# Recognition of a bacterial cytoplasmic protein by a minibinder

The target was a bacterial cytoplasmic protein.

Target sequence: MTIYIALLRGINVGGKNIIKMANLRQALESIGLCGVKTYIQSGNVLFKSNEEEEVLRKKIENQIEDVFGFSVKVVLRRAQDLEMIIENCPFSKEAISEAEASSKVESLYVSLLTHAPSEEKIECLNDYRNENDDYIIKGREVFLLFRNSIRNSKLANNLHRLDVPYTVRNWKTINKLMLLAKDMEK

Starting binder sequence: QLINMERAIEMAEGYFLFVEAIDLAKKKGIDISKYEKALNKWDKFANKHFESVDEIPNLNEKQSKELEKLFKEVSEKLEELQKKLAKQ

The predicted pose of the binder on its target:
Amino acid sequence: MTIYIALLRGINVGGKNIIKMANLRQALESIGLCGVKTYIQSGNVLFKSNEEEEVLRKKIENQIEDVFGFSVKVVLRRAQDLEMIIENCPFSKEAISEAEASSKVESLYVSLLTHAPSEEKIECLNDYRNENDDYIIKGREVFLLFRNSIRNSKLANNLHRLDVPYTVRNWKTINKLMLLAKDMEK
Amino acid sequence: QLINMERAIEMAEGYFLFVEAIDLAKKKGIDISKYEKALNKWDKFANKHFESVDEIPNLNEKQSKELEKLFKEVSEKLEELQKKLAKQ
Repeated sequence: MTIYIALLRGINVGGKNIIKMANLRQALESIGLCGVKTYIQSGNVLFKSNEEEEVLRKKIENQIEDVFGFSVKVVLRRAQDLEMIIENCPFSKEAISEAEASSKVESLYVSLLTHAPSEEKIECLNDYRNENDDYIIKGREVFLLFRNSIRNSKLANNLHRLDVPYTVRNWKTINKLMLLAKDMEK
Repeated sequence: QLINMERAIEMAEGYFLFVEAIDLAKKKGIDISKYEKALNKWDKFANKHFESVDEIPNLNEKQSKELEKLFKEVSEKLEELQKKLAKQ
């Protein structure tokens, strides 16, 4: 069976989309997902399945709407995809460390998309690059590096211009999810 | 004063407990108006500034100070409400 990570967008941070992690696990187990585990309140879900990604994404989105009464966007990755995301990070360790030292907080993020955006849409995002907000797109990932800037980031606020459903996670969360996925392989 | 990831997780957990406590108090007929006021302040800030716990550490210093202030109110009101619920 394949290990998947489902990443939910926009839950448990404001008053609209409240989902208790225990109820989420129960709901997803009820549609046949195996070994369901959750990590933190942002809706990171690990599970095993033999089904294809698009089938799973629709099943999960439908189940959440059926059980909780509102629509939630879901992004899926396989454990091997997550490993490749980590291995292929385009920012050097030095650039990441410098940005994090300057800001005193986490500066490296990944926007995980459901599909690769068109070249035309990628070009629309270039206007939001600046000395403190940088990005590199690799397939279905947008790697985001926020340098020494205290901001309501225009780059982050305009990711929707890629016209592809997405969710954002910081680098520590990405690495923790990979560790949890490796533990599930044992 | 910036918010690291560990603090952001603590805030999200406290927020969630407050929502649950308010729901339970409402079912028990406790006046929840002051608790809903505190929750609404948080919700208004969150809806404007972040969509996940992961984004909280990216808030600037002014935003981070405001969120800490909001969380202090949430924490105090949660503790108060939990005591009222325990007496029921």

All structures and binding effects described here were predicted by computation, and none was measured.

## Helix 3 of the binder

The V53L mutant was predicted to bind more weakly than the starting design, which served as the first incumbent. The substitution lengthened a hydrophobic side chain in the binder's helix 3 by one carbon. Neither design could be placed reliably on the target, so contacts offered no explanation, and valine stayed.

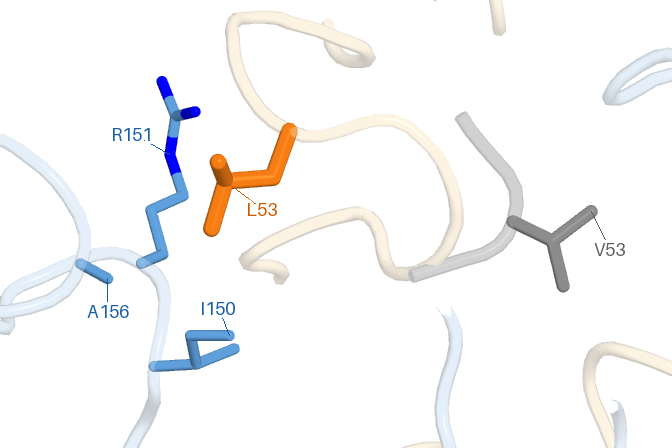
V53L near target I150, R151 and A156, with the old binder laid onto the new pose, the old side chain gray, the new one orange and target residues blue. Each close-up shows one of several predicted models, with close polar atoms joined by dashes; the description keeps to bonds found in a majority of the models.

N58I, farther along the same helix, was expected to come out behind the incumbent if tested. It exchanged a small polar amide for a hydrophobic side chain that branches next to the backbone. The binding geometry was again too uncertain to supply a reason, and the substitution was dropped.

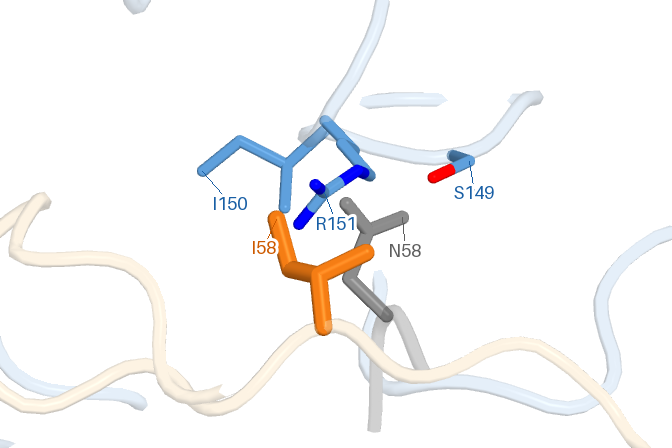
N58I near target S149, I150 and R151, with the old binder laid onto the new pose.

In the P57M mutant, predicted recognition of the target improved over the incumbent. The binder now took up a definite position, with M57 in helix 3 lightly brushing target V105 and N170. Such slight contact seemed insufficient to explain the gain. Proline restricts the backbone and lacks the amide hydrogen that helices use for hydrogen bonding, so its removal may have helped this segment adopt a suitable shape. P57M was carried forward.

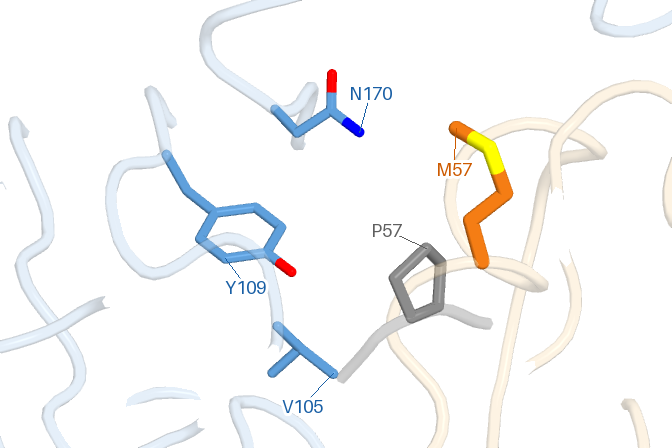
P57M with target V105, Y109 and N170.

## Helices 1 and 2 and the target's loops

With H49N and N60S together on the binder, computed affinity fell far below that of the incumbent. Binder H49, in helix 2, had made a hydrogen bond through its backbone to target R151, while binder N60, in a loop, had grazed target S149 and N152. The mutant had no dependable position on the target and was set aside. Both side chains had shrunk at once, so the loss could not be assigned to either.

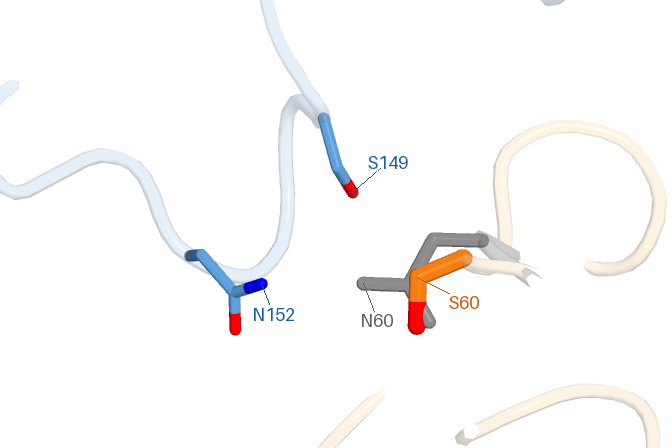
N60S with target S149 and N152, the mutant overlaid on the earlier pose.

Y15I was expected to weaken the complex greatly. Binder Y15, in helix 1, had rested against N12, V13, G14 and I18 of a glycine-rich target loop and formed hydrogen bonds to the backbone of its G15 and K16. Glycines leave the main chain accessible, which suits a flat ring tipped with a hydroxyl. Isoleucine offered neither feature, a likely reason why the mutant could not be docked reliably.

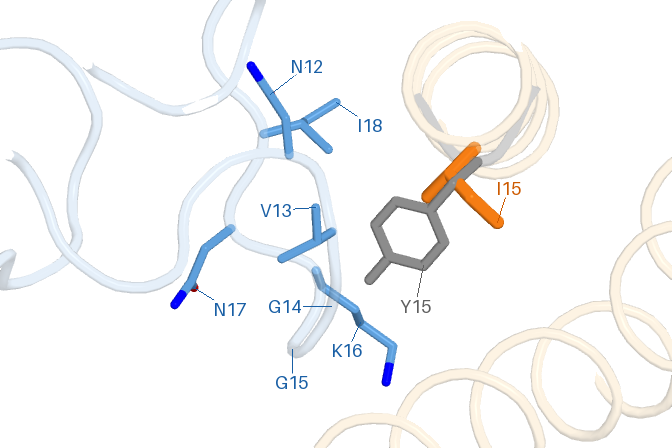
Y15I with the target loop from N12 to I18, the mutant overlaid on the earlier pose.

The M5V mutant was predicted to bind much more weakly than the incumbent. Binder M5, early in helix 1, had lain against target I40, and with valine the arrangement of the complex became uncertain. The shorter side chain may have failed to reach its partner, or valine's lower preference for helices may have unsettled the segment.

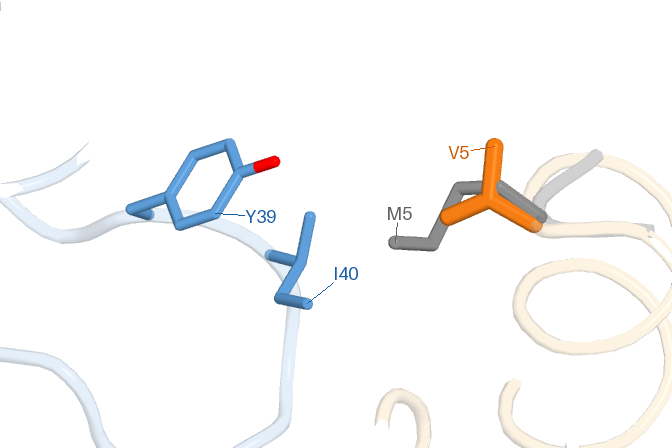
M5V with target Y39 and I40, the mutant overlaid on the earlier pose.

If tested, A46L was expected to finish far behind the incumbent. Binder A46, in helix 2, had only just met target V13 and G14, and the leucine mutant lacked a well-defined binding mode. Light contact does not always mean spare room: alanine's small size probably allowed the target loop to approach the helix.

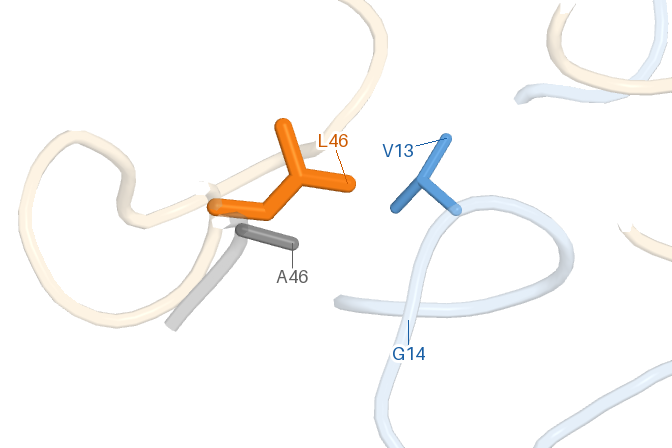
A46L with target V13 and G14, the mutant overlaid on the earlier pose.

In the L39K mutant, modelled recognition was poorer than in the incumbent. Binder L39, in helix 2, had leaned against target K16. A lysine's hydrocarbon stem makes a reasonable partner for leucine, whereas a second lysine would bring positive charges together. Repulsion was therefore a plausible cause, although the mutant's placement was too doubtful to confirm it.

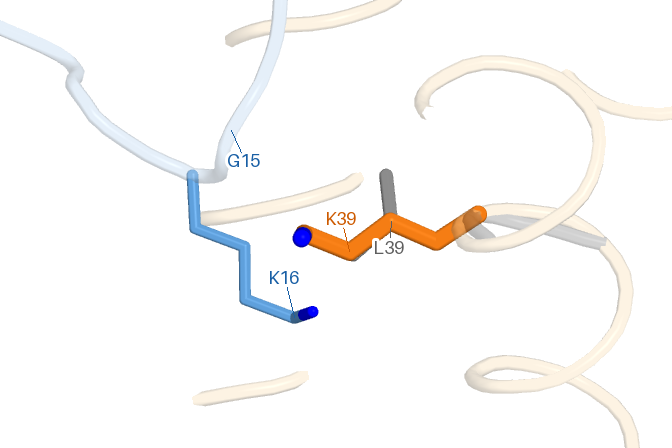
L39K with target G15 and K16, the mutant overlaid on the earlier pose.

With Y15S on the binder, predicted affinity decreased sharply relative to the incumbent, and no convincing complex emerged. Serine kept a hydroxyl but held it close to helix 1. Without the ring, it presumably could neither cover the target's glycine-rich loop nor reach the backbone of target G15 and K16.

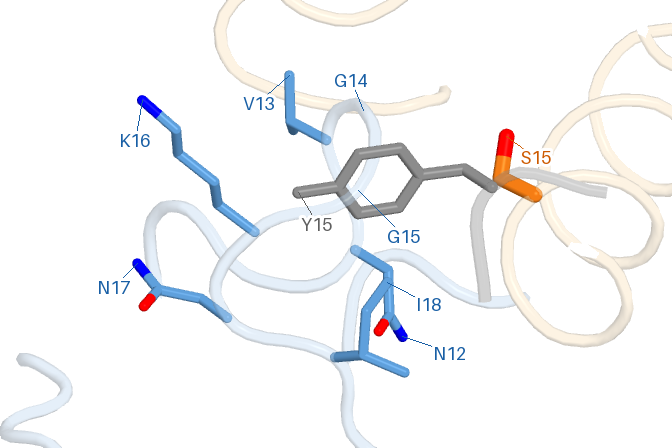
Y15S with the target loop from N12 to I18.

H49F was expected to weaken the complex severely. The mutant's orientation on the target was unresolved, and the earlier contact did not explain why, since binder H49 had bonded to target R151 through backbone atoms that phenylalanine also has. Histidine's particular shape and polarity may have helped to position that backbone.

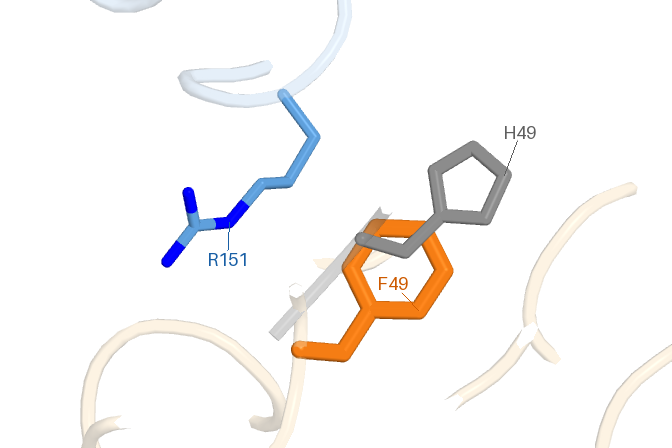
H49F with target R151, the mutant overlaid on the earlier pose.

The mutant combining E20Y and H49Q was predicted to bind far more weakly than the incumbent. E20Y removed the negative charge in helix 1 that had formed a salt bridge with target K20, and H49Q replaced the histidine beside target R151. No trustworthy placement remained, and either substitution could have been responsible. The incumbent still carried P57M alone.

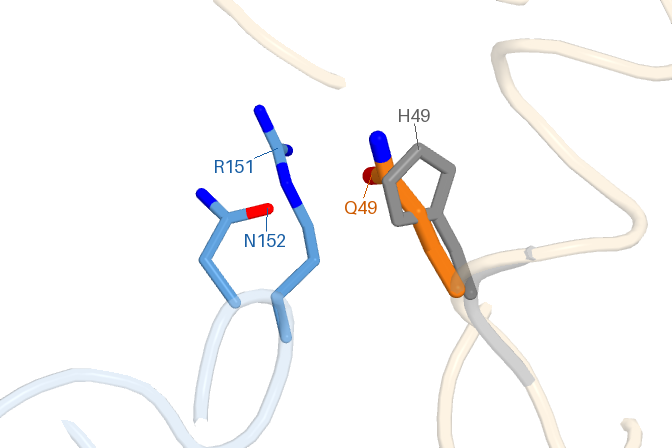
H49Q with target R151 and N152.

F16I was expected to come out ahead of the incumbent if tested. Binder F16, in helix 1, had lain against target I18, I19 and K20. Isoleucine kept the contacts with I18 and K20 and traded I19 for N12, while binder E36 gained a salt bridge with target K16. The smaller hydrophobic side chain may have let the binder settle more comfortably against the loop. F16I joined P57M in the incumbent.

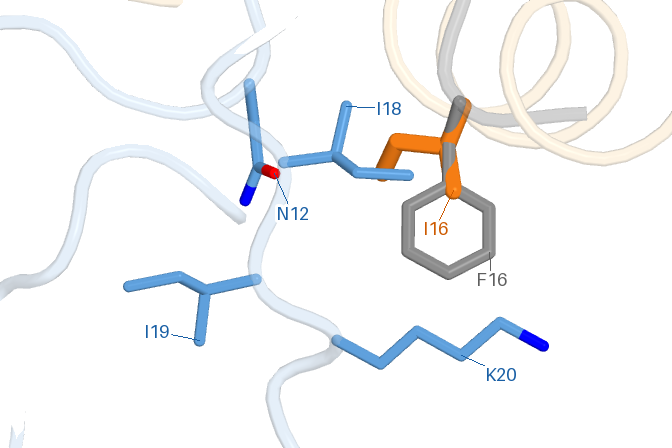
F16I with target N12, I18, I19 and K20.

In the Y15Q mutant, computed recognition was far poorer than in the new incumbent. Binder Y15 had kept its packing and hydrogen bonds along the glycine-rich loop, but with glutamine the binder could not be located with any certainty. A flexible amide can form hydrogen bonds, yet it apparently could not stand in for the broad, rigid ring. Tyrosine stayed.

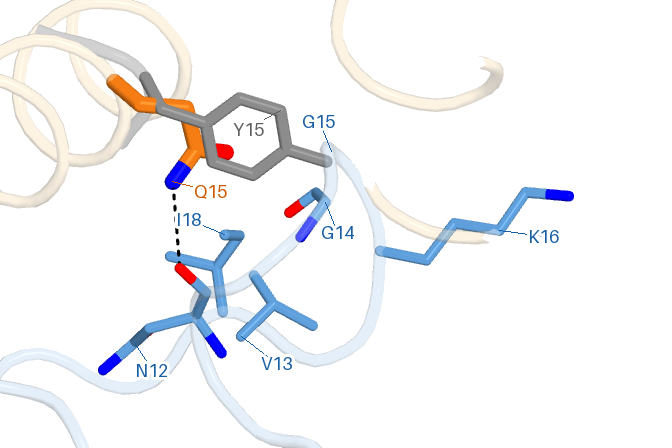
Y15Q with target N12 to K16 and I18.

## Helix 3 and the target's strands

With N58D on the binder, predicted affinity roughly matched that of the incumbent. Binder N58 had both touched target Y109 and formed a hydrogen bond to it. Aspartate kept that bond and added one to target N170, but lost the packing and sat near the negative charge of target E106. Elsewhere, binder A12, V53 and D54 gained contact with target Q41, S42 and I40, respectively. Gains and penalties may have cancelled, and N58D was not kept.

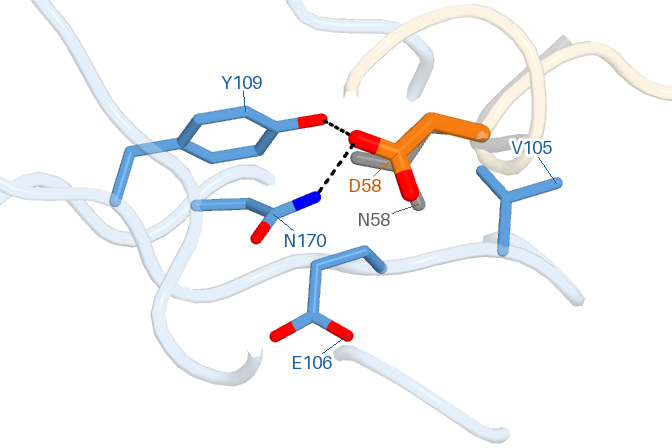
N58D with target V105, E106, Y109 and N170.

Together, E51Q and N58M were expected to strengthen the complex greatly. In the binder loop before helix 3, E51 had formed a salt bridge with target R9. Q51 instead lay against that arginine and made a backbone-to-backbone hydrogen bond with target G10. Binder M58 gave up the hydrogen bond to target Y109 and nestled among target Y109, F146, A156 and V168, a largely hydrophobic patch built mostly from strands.

Other contacts shifted too. Binder A12 met target Q41, while binder E13 lost its hydrogen bond to that residue and binder V53 its packing there. Binder D43 took over from E36 in the salt bridge with target K16, and binder D54 gained a hydrogen bond to the backbone of target N170.

Flexible, unbranched methionine may have fitted the patch in a way that isoleucine could not, although N58I had been tried with proline still next door. Neither E51Q nor N58M was examined alone, so the credit belonged to the pair, and both were carried forward.

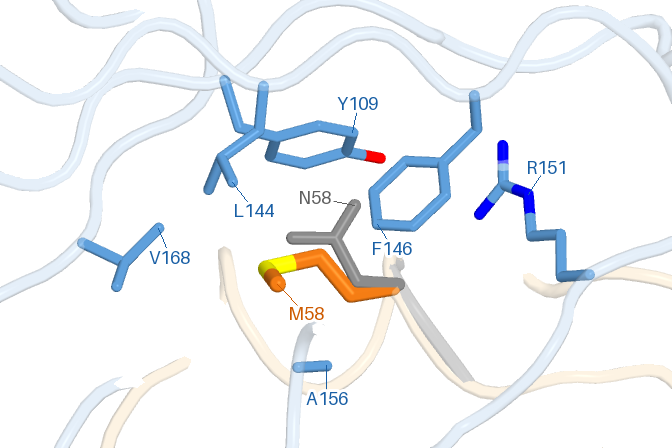
N58M with target Y109, L144, F146, R151, A156 and V168, the old binder laid onto the new pose.

The D54E mutant was predicted to bind about on par with the incumbent. Binder D54, in helix 3, had rested on target R169 and N170 and formed hydrogen bonds to N170 and T173. The longer glutamate bonded instead to target S42 and N44 and made a salt bridge with R169. Binder M5 also gained contact with target I40, and binder V53 with target Q41 and S42. One polar network seemed to replace another of similar worth, and aspartate was retained.

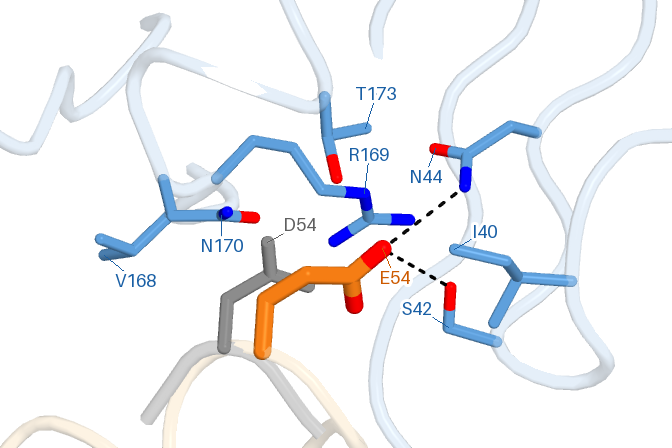
D54E with target S42, N44, R169, N170 and T173.

## Helix 1, the glycine-rich loop and target Q41

A mutant carrying Y15N and Q51E was expected to fall far behind the incumbent if tested. Binder N15 merely skimmed target V13 and G14, without tyrosine's hydrogen bonds to the loop. Binder E51 kept the contacts with target R9 and G10 and restored the salt bridge, showing that the backbone bond did not require glutamine. Among other shifts, binder L39 lost contact with target K16, and binder I9 and A12 lost their interactions with target Q41, while binder E13 regained its hydrogen bond there. The earlier substitutions of Y15 made loss of the ring the likelier cause, though this pair could not isolate it. Neither substitution was kept.

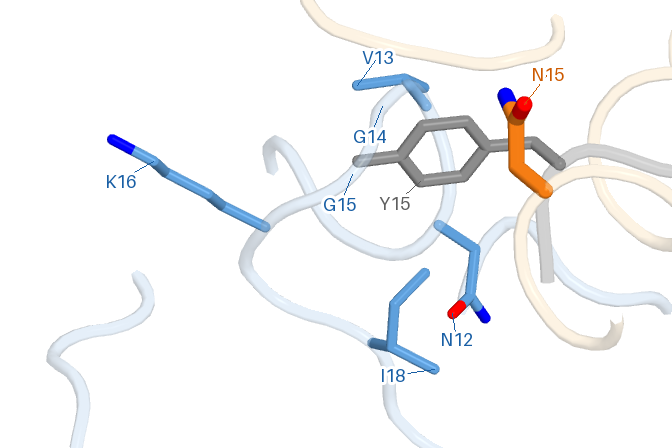
Y15N with target N12 to K16 and I18.

In the E13A mutant, predicted recognition was about equal to that of the incumbent. Both glutamate and alanine at this helix 1 position made only glancing contact with target Q41, and binder I9 gained packing against target I40. The glutamate side chain apparently contributed little in this setting, and the incumbent was left unchanged.

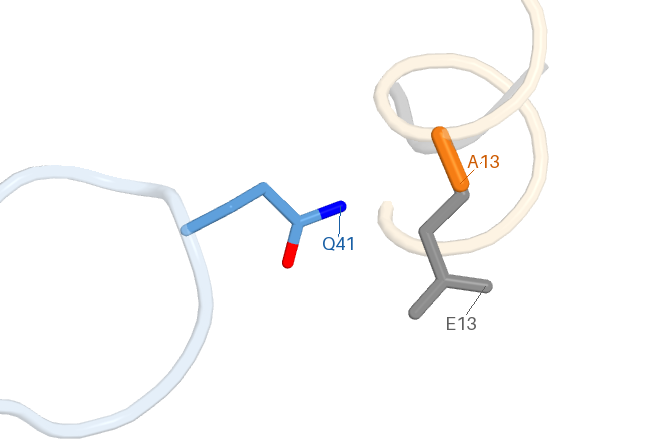
E13A with target Q41.

## The interface as a whole

The best design carried F16I, E51Q, P57M and N58M. It was predicted to bind far better than the starting design, through a confidently modelled interface.

Final binder sequence: QLINMERAIEMAEGYILFVEAIDLAKKKGIDISKYEKALNKWDKFANKHFQSVDEIMMLNEKQSKELEKLFKEVSEKLEELQKKLAKQ

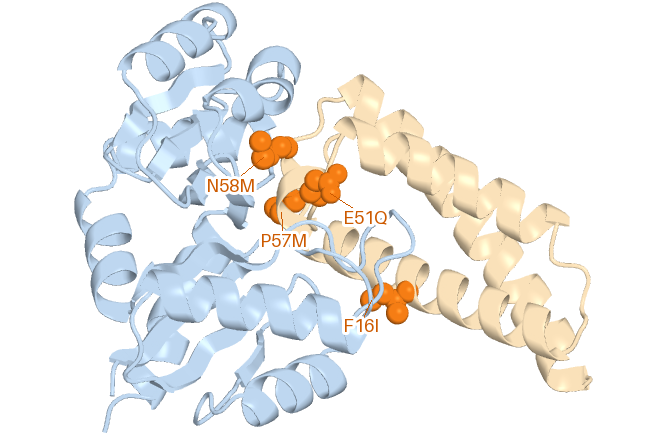
The final complex, with the target pale blue, the binder pale orange and the side chains that differ from the start as orange spheres.

At the target's glycine-rich loop, the predictions favored tyrosine at binder position 15, where it combined broad packing with hydrogen bonds to the target backbone. Next to it, isoleucine was preferred to phenylalanine at position 16. Binder L39, N40 and D43 surrounded target K16 with a hydrophobic surface, a hydrogen bond and a negative charge, and binder E20 paired with target K20. Binder W42 and F50 engaged target V13, although they, like N40 and D43, were never varied.

At the target's strands, the predictions favored methionine over proline at binder position 57, and the pairing of Q51 with an M58 that reached the hydrophobic patch around target Y109 and F146. Binder position 54 accepted either acidic side chain beside target R169, and position 13, in helix 1, tolerated alanine.

The predictions argued against replacing binder Y15 with aliphatic or smaller polar residues, putting leucine in place of the small A46, shortening M5 to valine, or setting a lysine at position 39 opposite target K16. Binder H49 was also best left alone, though only its phenylalanine substitution was tried singly. Added hydrophobicity was not enough in itself, as V53L and N58I suggested in the starting design: the modelled interface appeared to reward side chains whose length and shape matched the surface facing them.